# Mutating a nanobody against a BrnT family toxin

The target was a bacterial BrnT family toxin.

Target sequence: MHFTWDERKNALNKAKHGIRFETALLAFDDPLHLSRLERVVGGEERWQTLGSAGGVVLILVAHTYRDHAGQESVRIISARKATAHERKLYEQG

Starting nanobody, numbered sequentially along the chain: QVQLQESGGGLVQAGGSLRLSCTTSGMTSGNQAMSWFRQAPGEEREFVGAIRRSGGSTDYADSVKGRFTISRDNAKNTFYLQMNSLKTEDTAVYYCAKAEWGSASGRPSDIDYWGQGTQVTVSS

Computed backbone of the complex, before any changes:
């Protein structure tokens, strides 16, 4: 799985939410992470992933997903701390 | 896209065994929850069993407890329904099913993604 992002958006996300995308990608290493397809925009799949970053903080990551010739690619768009409702979803699963 | 595809259905004699598979697509890495449902002709979809994300715990409908076992292989994005000691009343189309955020549910109204179904016919 290959991760990409726009570095300007990474800096803005840190300023707004206190989370860098280097931290956000750790949610995908959480074996209990949840993902849902939110929408398709211009043939591009937009997903949300709810996962624990380093076992410390639960985060919601907005991202794309593409599988091209067996290579999975994720572009991170934004990341924020999970809400109380999202934490309940994660814990009930 | 989130897609679910069942396979392994067929004709089997009462007392026999059959294993169904459900393959998932999309972002399904990690431990995933899945529910199995079935529908006999003229009836509503009935809960069969589920496997939860955390710890892989399972729940079953009373009518199948002790005869059916759900398992998963995360490396293959595949869930299994092992059906043993089959009875004619187990005849149905079997569906794998997934809620949007991947939680297990026994209520059809909570399900966001359904497979196409696979027919199981148990003859006496």
């Amino acid at each position: 799985m290959h991760f990409t992002w726009d570095e300007r958006k990474n800096a803005l996300n840190k300023a707004k939410h206190g989370i860098r995308f280097e931290t956000a990608l750790l949610a995908f290493d959480d074996p209990l992470h949840l993902s849902r397809l939110e929408r398709v925009v211009g043939g591009e799949e937009r997903w949300q992933t709810l996962g624990s970053a380093g076992g410390v903080v639960l985060i919601l990551v907005a991202h794309t997903y593409r599988d091209h010739a067996g290579q999975e690619s994720v572009r991170i768009i934004s990341a924020r701390k999970a809400t109380a409702h999202e934490r309940k979803l994660y814990e009930q699963g | 896209q989130v897609q679910l595809q069942e396979s392994g259905g067929g004709l089997v004699q009462a007392g026999g065994s059959l294993r169904l598979s459900c393959t998932t697509s999309g972002m399904t890495s990690g431990n995933q929850a899945m529910s199995w449902f079935r529908q006999a002709p003229g009836e509503e979809r009935e809960f069969v069993g589920a496997i939860r994300r955390s710890g892989g715990s399972t729940d079953y409908a009373d009518s199948v407890k002790g005869r059916f076992t759900i398992s998963r292989d995360n490396a293959k994005n595949t869930f299994y329904l092992q059906m043993n000691s089959l009875k004619t009343e187990d005849t149905a189309v079997y569906y794998c099913a997934k809620a949007e955020w991947g939680s297990a549910s026994g209520r059809p109204s909570d399900i966001d993604y359904w497979g196409q179904g696979t027919q199981v016919t148990v003859s006496s």

All structures and binding outcomes described here were computed, and none was measured.

## Step 1: p.Asn31Trp and p.Glu100His

When p.Asn31Trp and p.Glu100His were introduced into the starting binder, predicted binding weakened. Binder Asn31, in CDR1, had shared a backbone hydrogen bond with target Pro31, and binder Glu100, in CDR3, had formed a salt bridge with target Arg36. Neither replacement could be placed reliably. Losing the negative charge opposite an arginine was a plausible cost, but the bulky tryptophan may also have mattered. The starting design remained the template for further mutations.

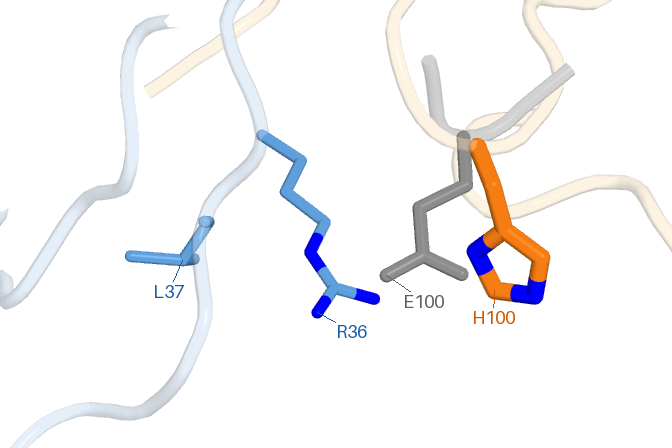
Close-up of p.Glu100His with target Arg36 and Leu37, showing the old side chain in gray, the new one in orange and target residues in blue. The close-ups each come from a single predicted structure, whose polar contacts are dashed; the discussion ignores those that don't recur across predictions.

## Step 2: p.Ser103Val

Incorporating p.Ser103Val boosted predicted affinity. The binder's small, polar Ser103 in CDR3 had made no lasting contact, whereas valine rested against target Leu34 and Gly93. Its branched hydrocarbon side chain probably helped by shielding part of the leucine from water. This variant became the template.

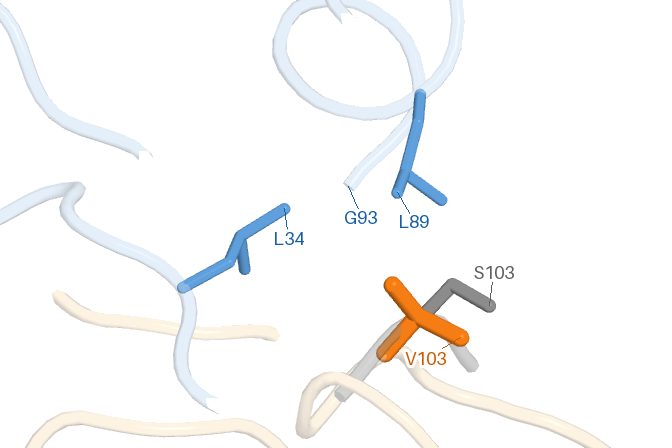
Close-up of p.Ser103Val with target Leu34, Leu89 and Gly93.

## Step 3: p.Ser54Arg and p.Ala104Ile

Together, p.Ser54Arg and p.Ala104Ile made the nanobody bind better in the prediction. In CDR2, binder Ser54 had only grazed target Leu32. Arginine lay against target Leu32, Glu91 and Gly93, formed a salt bridge with Glu91, and hydrogen-bonded to the backbone of Tyr90, Glu91 and Gln92. A long, positive side chain seemed well suited to this helix end, with its acidic residue and available carbonyls.

Binder Ile104 made no persistent contact at this stage, while binder Arg52 and Arg53 found new interactions with the target's C-terminal tail. The contacts pointed toward the new arginine, although this step could not separate the mutations. Both entered the template.

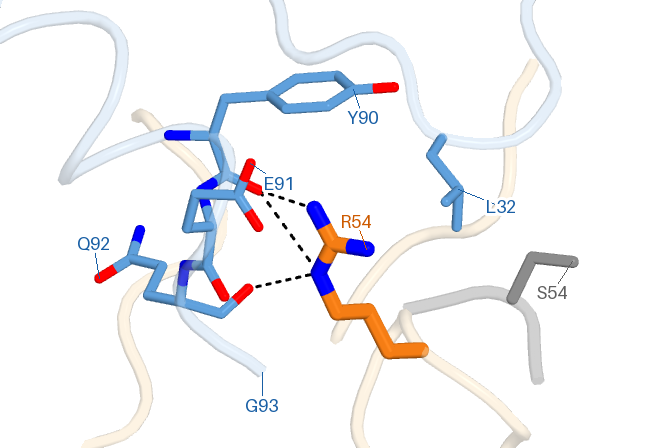
Close-up of p.Ser54Arg with target Leu32 and Tyr90 through Gly93, the old binder superimposed on the new pose.

## Step 4: p.Trp101Val

By prediction, p.Trp101Val left the binder holding the target far less tightly. Binder Trp101 in CDR3 had spread across target Leu34, Ser35, Arg36, Gln48 and Leu89, and its backbone had hydrogen-bonded to target Gln92. Valine merely brushed Leu34 and Arg36, and the binder shifted, rearranging its CDR1 contacts. Being hydrophobic was evidently not enough here, probably because valine lacked the breadth of the indole ring. The template kept Trp101.

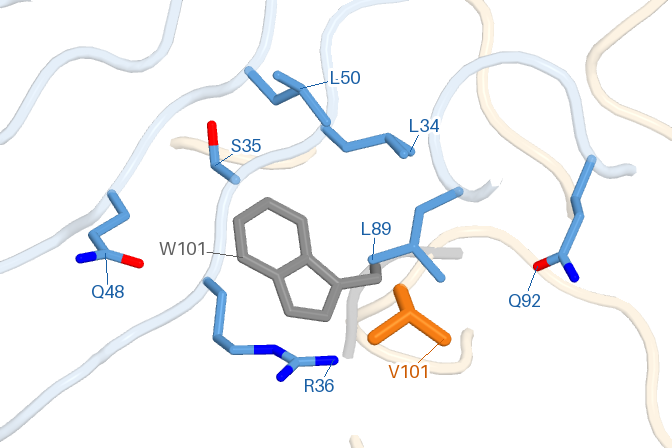
Close-up of p.Trp101Val with target residues including Leu34, Ser35, Arg36, Gln48 and Leu89.

## Step 5: p.Ala99Asn and p.Gly106Tyr

The pair p.Ala99Asn and p.Gly106Tyr improved computed affinity. Neither CDR3 position engaged the target consistently, before or after. Elsewhere, binder Met27 picked up contacts with target Met1, Phe28 and His63, while binder Thr28 let go of target Met1, Phe28 and His33. These changes did not clearly explain the gain, and an effect on loop shape was only a possibility. Both mutations were carried into the template.

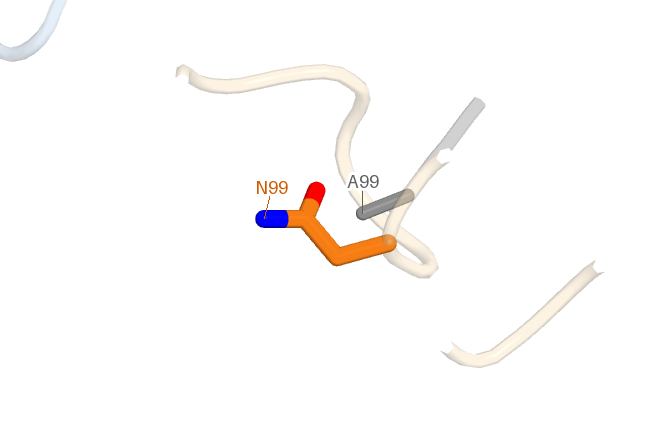
Close-up of p.Ala99Asn, with no target residue near enough to be drawn.

## Step 6: p.Met27Phe and p.Val103Glu

Set against the template, the variant with p.Met27Phe and p.Val103Glu was far inferior in predicted binding. In CDR1, binder Phe27 retained methionine's contacts with target Met1, Phe28, Trp47, His63 and Tyr65, and added Ser35. Binder Val103 had by now nestled against target Leu34, Leu89 and Gln92, which glutamate scarcely reached.

A carboxylate is costly to remove from water and probably suited the leucines poorly, though the rigid ring at binder position 27 may have added to the loss. Neither mutation was kept.

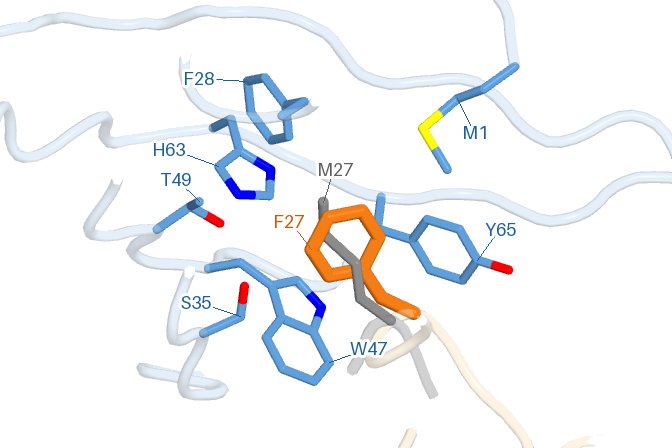
Close-up of p.Met27Phe with target residues including Met1, Phe28, Trp47, His63 and Tyr65.

## Step 7: p.Ile104His

When p.Ile104His was introduced, modelled binding weakened. In the current template, binder Ile104 leaned on the target's terminal Gly93, and their backbones shared a hydrogen bond. Histidine preserved the bond but lost the packing, suggesting that the flat, more polar ring fitted the end of the target chain less well. The template retained isoleucine.

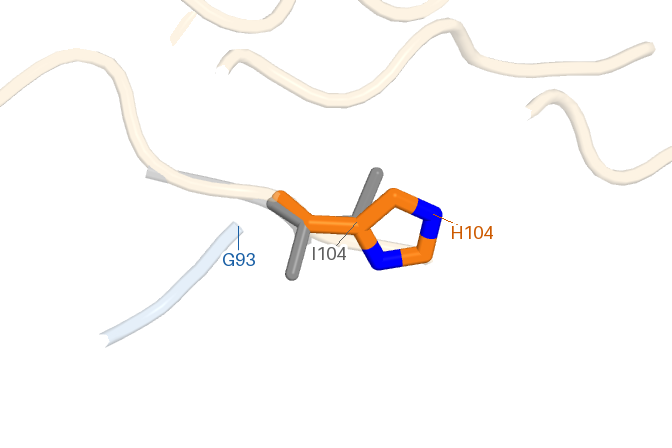
Close-up of p.Ile104His with target Gly93.

## Step 8: p.Thr28Ala

Incorporating p.Thr28Ala did not appreciably alter predicted affinity. Binder Thr28 in CDR1 had touched target Ser35, whereas alanine had no regular partner. The threonine contact therefore seemed to contribute little, a reminder that a residue can sit at an interface without supporting it. The template was unchanged.

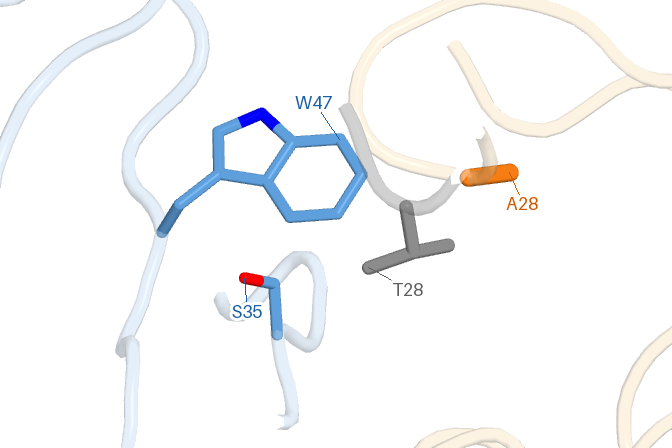
Close-up of p.Thr28Ala with target Ser35 and Trp47.

## Step 9: p.Val103Ile

With p.Val103Ile, the binder was expected to hold the target about as tightly as before. Isoleucine met the same target residues as valine, namely Leu34, Leu89 and Gln92. Both side chains are hydrophobic and branched near the backbone, and the extra carbon apparently found nothing more to cover. Valine stayed in the template.

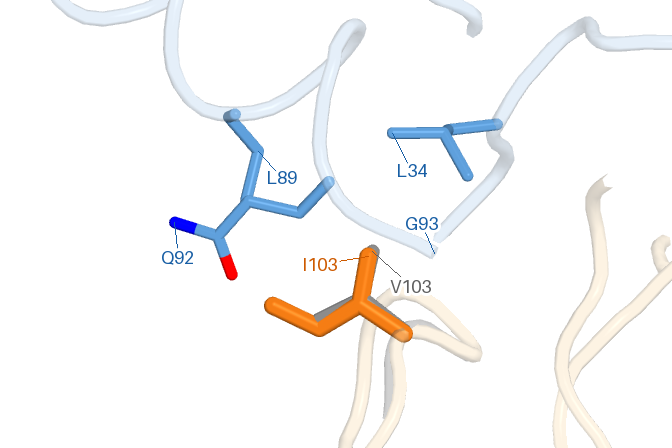
Close-up of p.Val103Ile with target Leu34, Leu89, Gln92 and Gly93.

## Step 10: p.Arg54Ser

The reversion p.Arg54Ser weakened computed affinity. Serine still lay against target Leu32, but gave up the salt bridge to target Glu91, the hydrogen bond to the Tyr90 backbone and the contact with Gly93. This step isolated binder position 54 and supported the inference that arginine's reach and charge had helped in step 3. The template kept Arg54.

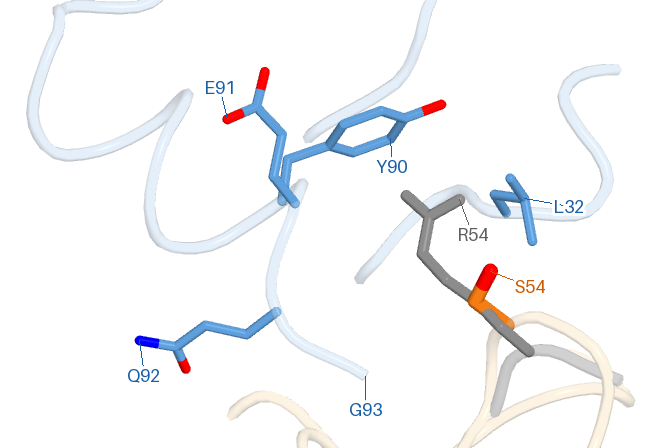
Close-up of p.Arg54Ser with target Leu32 and Tyr90 through Gly93.

## Step 11: p.Arg52Gln and p.Arg54Tyr

Compared with the template, the variant carrying p.Arg52Gln and p.Arg54Tyr showed inferior predicted binding. Binder Arg52 had rested on target Gly93, whereas glutamine only skimmed Gln92 and Gly93. Binder Tyr54 settled against target Pro31 and Leu32, without arginine's bonds to Tyr90 and Glu91. Each mutation removed a positive charge near the target's acidic C-terminal end, and the ring's contacts apparently did not compensate. Neither was adopted.

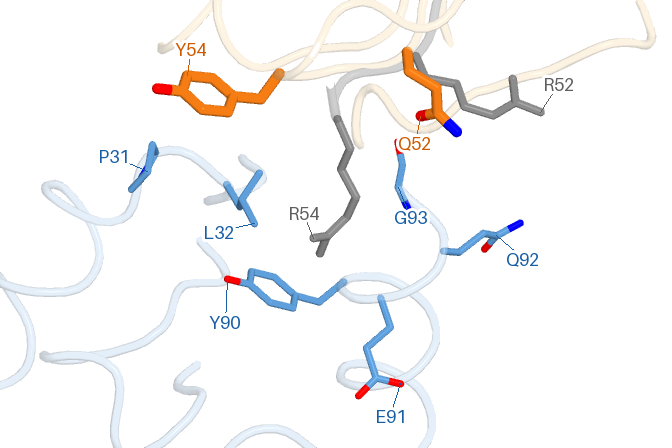
Close-up of p.Arg54Tyr and p.Arg52Gln with target Pro31, Leu32 and Tyr90 through Gly93.

## Step 12: p.Gly102Tyr and p.Tyr113His

When p.Gly102Tyr and p.Tyr113His were introduced, predicted binding weakened greatly. Binder Gly102 and Tyr113 had made only glancing contact with target Leu34 and Leu37, respectively, and neither replacement kept hold of the target. Nearby, binder Val103 lost target Leu34, and binder Trp101 exchanged target Ser35 for Leu50.

Glycine allows backbone shapes that other residues resist, so replacing it may have distorted the loop between these important neighbors. An effect from binder position 113 could not be excluded. The template stayed as it was.

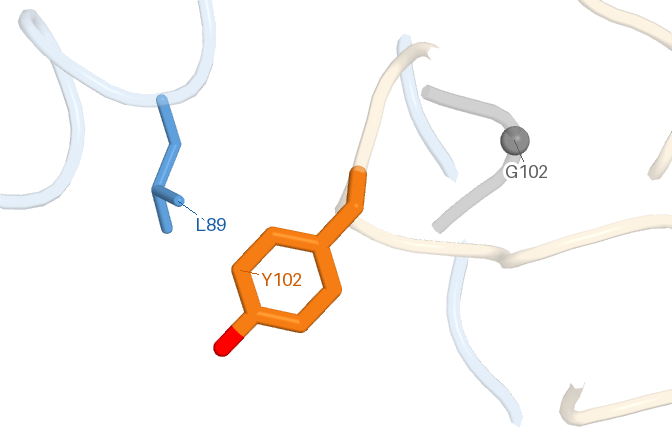
Close-up of p.Gly102Tyr with target Leu89, the old binder superimposed on the new pose.

## Step 13: p.Thr28Leu

Incorporating p.Thr28Leu left modelled affinity about the same. Leucine maintained the contact with target Ser35 and also reached Met1, Phe28 and Tyr65, while binder Met27 lost target Met1. The leucine may partly have taken over surface that its neighbor already covered. Along with the alanine variant, this suggested a tolerant position where added contact brought no clear benefit. Thr28 remained in the template.

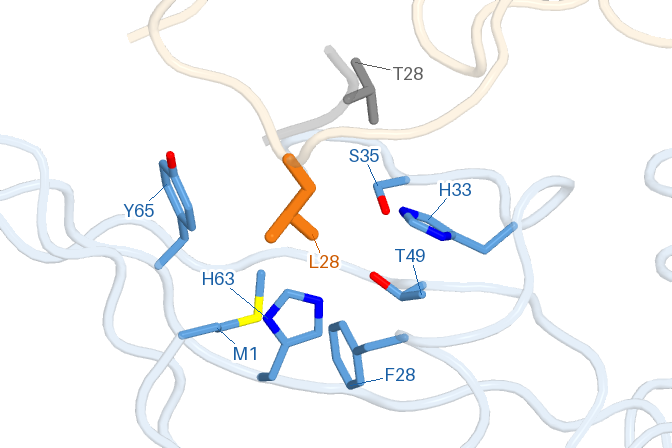
Close-up of p.Thr28Leu with target residues including Met1, Phe28, Ser35 and Tyr65.

## Step 14: p.Glu100Asp and p.Trp101Phe

In combination, p.Glu100Asp and p.Trp101Phe made the nanobody a worse predicted binder. Although shorter, binder Asp100 preserved the salt bridge with target Arg36. Binder Phe101 still covered target Leu34, Ser35, Arg36 and Leu89, but fell short of Gln48. The smaller ring was a likely cause, consistent with step 4, though altered salt-bridge geometry could also have contributed. Both mutations were set aside.

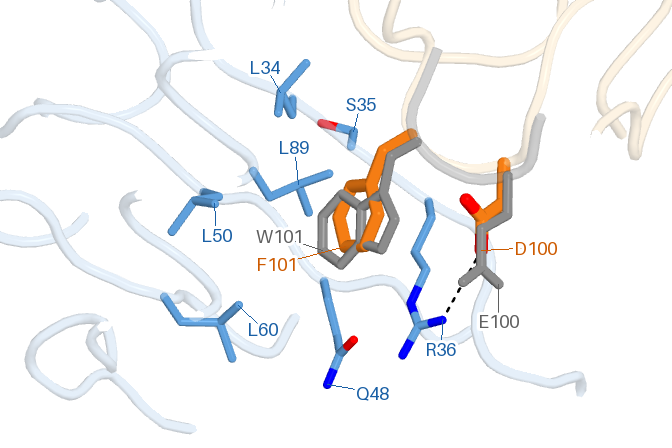
Close-up of p.Trp101Phe and p.Glu100Asp with target residues including Leu34, Arg36, Gln48 and Leu89.

## Step 15: p.Met27Phe and p.Ile104Leu

By prediction, p.Met27Phe and p.Ile104Leu left the binder attached less tightly. Binder Phe27 again added target Ser35 to methionine's contacts. Binder Leu104 kept the backbone hydrogen bond with target Gly93 but, like histidine, lost the packing there, hinting that isoleucine's shape mattered beyond its hydrophobicity. Binder Trp101 also parted from target Gln48. The loss could not be assigned to either mutation alone, and the template took neither.

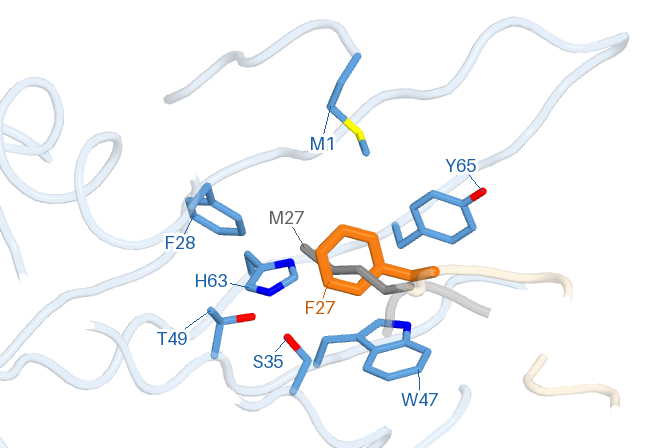
Close-up of p.Met27Phe with target residues including Phe28, Ser35, Trp47, His63 and Tyr65.

## Step 16: p.Arg53Asn and p.Arg54Tyr

The pair p.Arg53Asn and p.Arg54Tyr sharply weakened computed affinity. Binder Arg53 had hydrogen-bonded to the backbone of target Leu32, Tyr90 and Gln92 while lying along Leu32, Leu34 and Gly93. The shorter asparagine retained only the Gly93 contact. Binder Tyr54 again sat against target Pro31 and Leu32 and offered no salt bridge.

Because step 11 included the same tyrosine and fared less badly, binder Arg53 appeared more important than Arg52, probably because it bridged separate stretches of target backbone. The template kept its arginines.

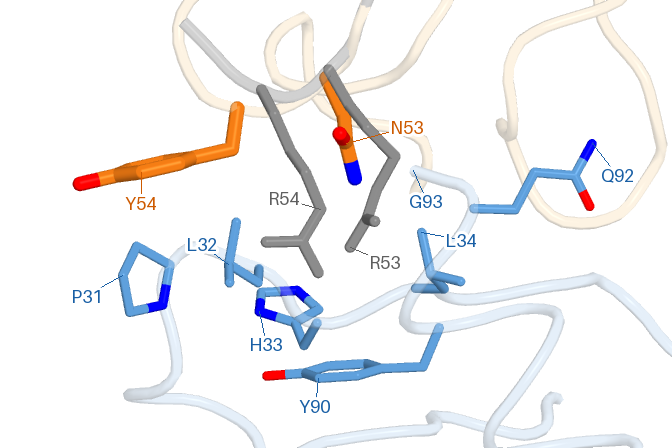
Close-up of p.Arg53Asn and p.Arg54Tyr with target Pro31 through Leu34, Tyr90, Gln92 and Gly93.

## Step 17: p.Val103Ser and p.Tyr113Phe

Against the template, the variant with p.Val103Ser and p.Tyr113Phe was far inferior in modelled binding. Binder Ser103 lost target Leu34 and made only faint contact with Leu89, Gln92 and Gly93. Binder Phe113 lacked tyrosine's light touch on target Leu37. Uncovering the hydrophobic patch was a likely cost, mirroring step 2, but the missing tyrosine hydroxyl may have deepened the loss. Neither mutation was retained.

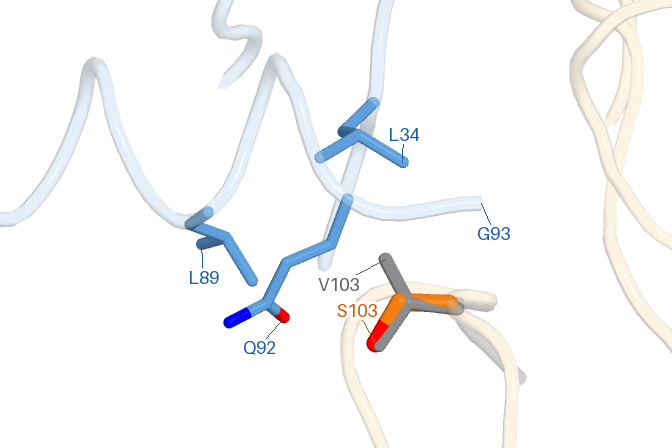
Close-up of p.Val103Ser with target Leu34, Leu89, Gln92 and Gly93.

## Step 18: p.Ile104Gly

When p.Ile104Gly was introduced, predicted binding weakened. The backbone hydrogen bond with target Gly93 survived, but no side chain remained to lie against that residue. Histidine and leucine had lost the same packing, which suggested that it added something to the backbone bond. Glycine may also have loosened the loop. The template was unchanged.

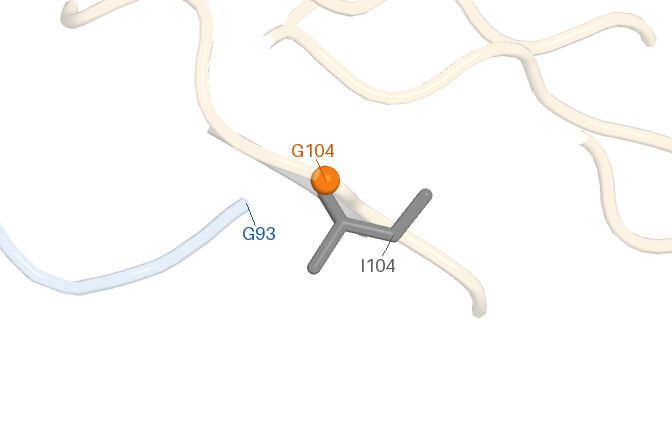
Close-up of p.Ile104Gly with target Gly93.

## The resulting design

The best design overall was the template from step 5, carrying p.Ser54Arg, p.Ala99Asn, p.Ser103Val, p.Ala104Ile and p.Gly106Tyr. It was predicted to bind far better than the starting nanobody, and its interface was modelled with confidence.

Final sequence: QVQLQESGGGLVQAGGSLRLSCTTSGMTSGNQAMSWFRQAPGEEREFVGAIRRRGGSTDYADSVKGRFTISRDNAKNTFYLQMNSLKTEDTAVYYCAKNEWGVISYRPSDIDYWGQGTQVTVSS

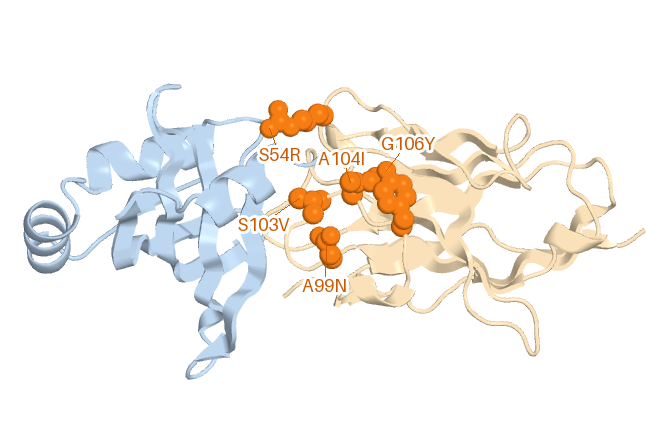
The whole final complex, with the target in pale blue, the binder in pale orange and the side chains that differ from the start as orange spheres.

## What this target wanted from a binder

In CDR3, the predictions favored hydrophobic cover for target Leu34 and Leu89, supplied by a broad tryptophan at binder position 101 and valine or isoleucine at 103. They also favored binder Ile104 against target Gly93. The best design kept an acidic residue at 100 opposite target Arg36. Its own Asn99 and Tyr106 helped as a pair, for reasons the contacts did not reveal.

In CDR2, the predictions favored long, positive hydrogen-bond donors, with binder Arg53 and Arg54 engaging the target backbone and Arg54 pairing with target Glu91. In CDR1, binder Met27 lay among target Phe28, Trp47, His63 and Tyr65, while binder position 28 accepted alanine, threonine or leucine about equally.

The predictions argued against a small side chain at binder position 101, a polar or charged one at 103, and giving up Arg54 or Ile104. Phenylalanine at 27 and replacements of binder Asn31, Arg52, Arg53, Glu100, Gly102 or Tyr113 also called for caution, although each was tested only alongside another mutation.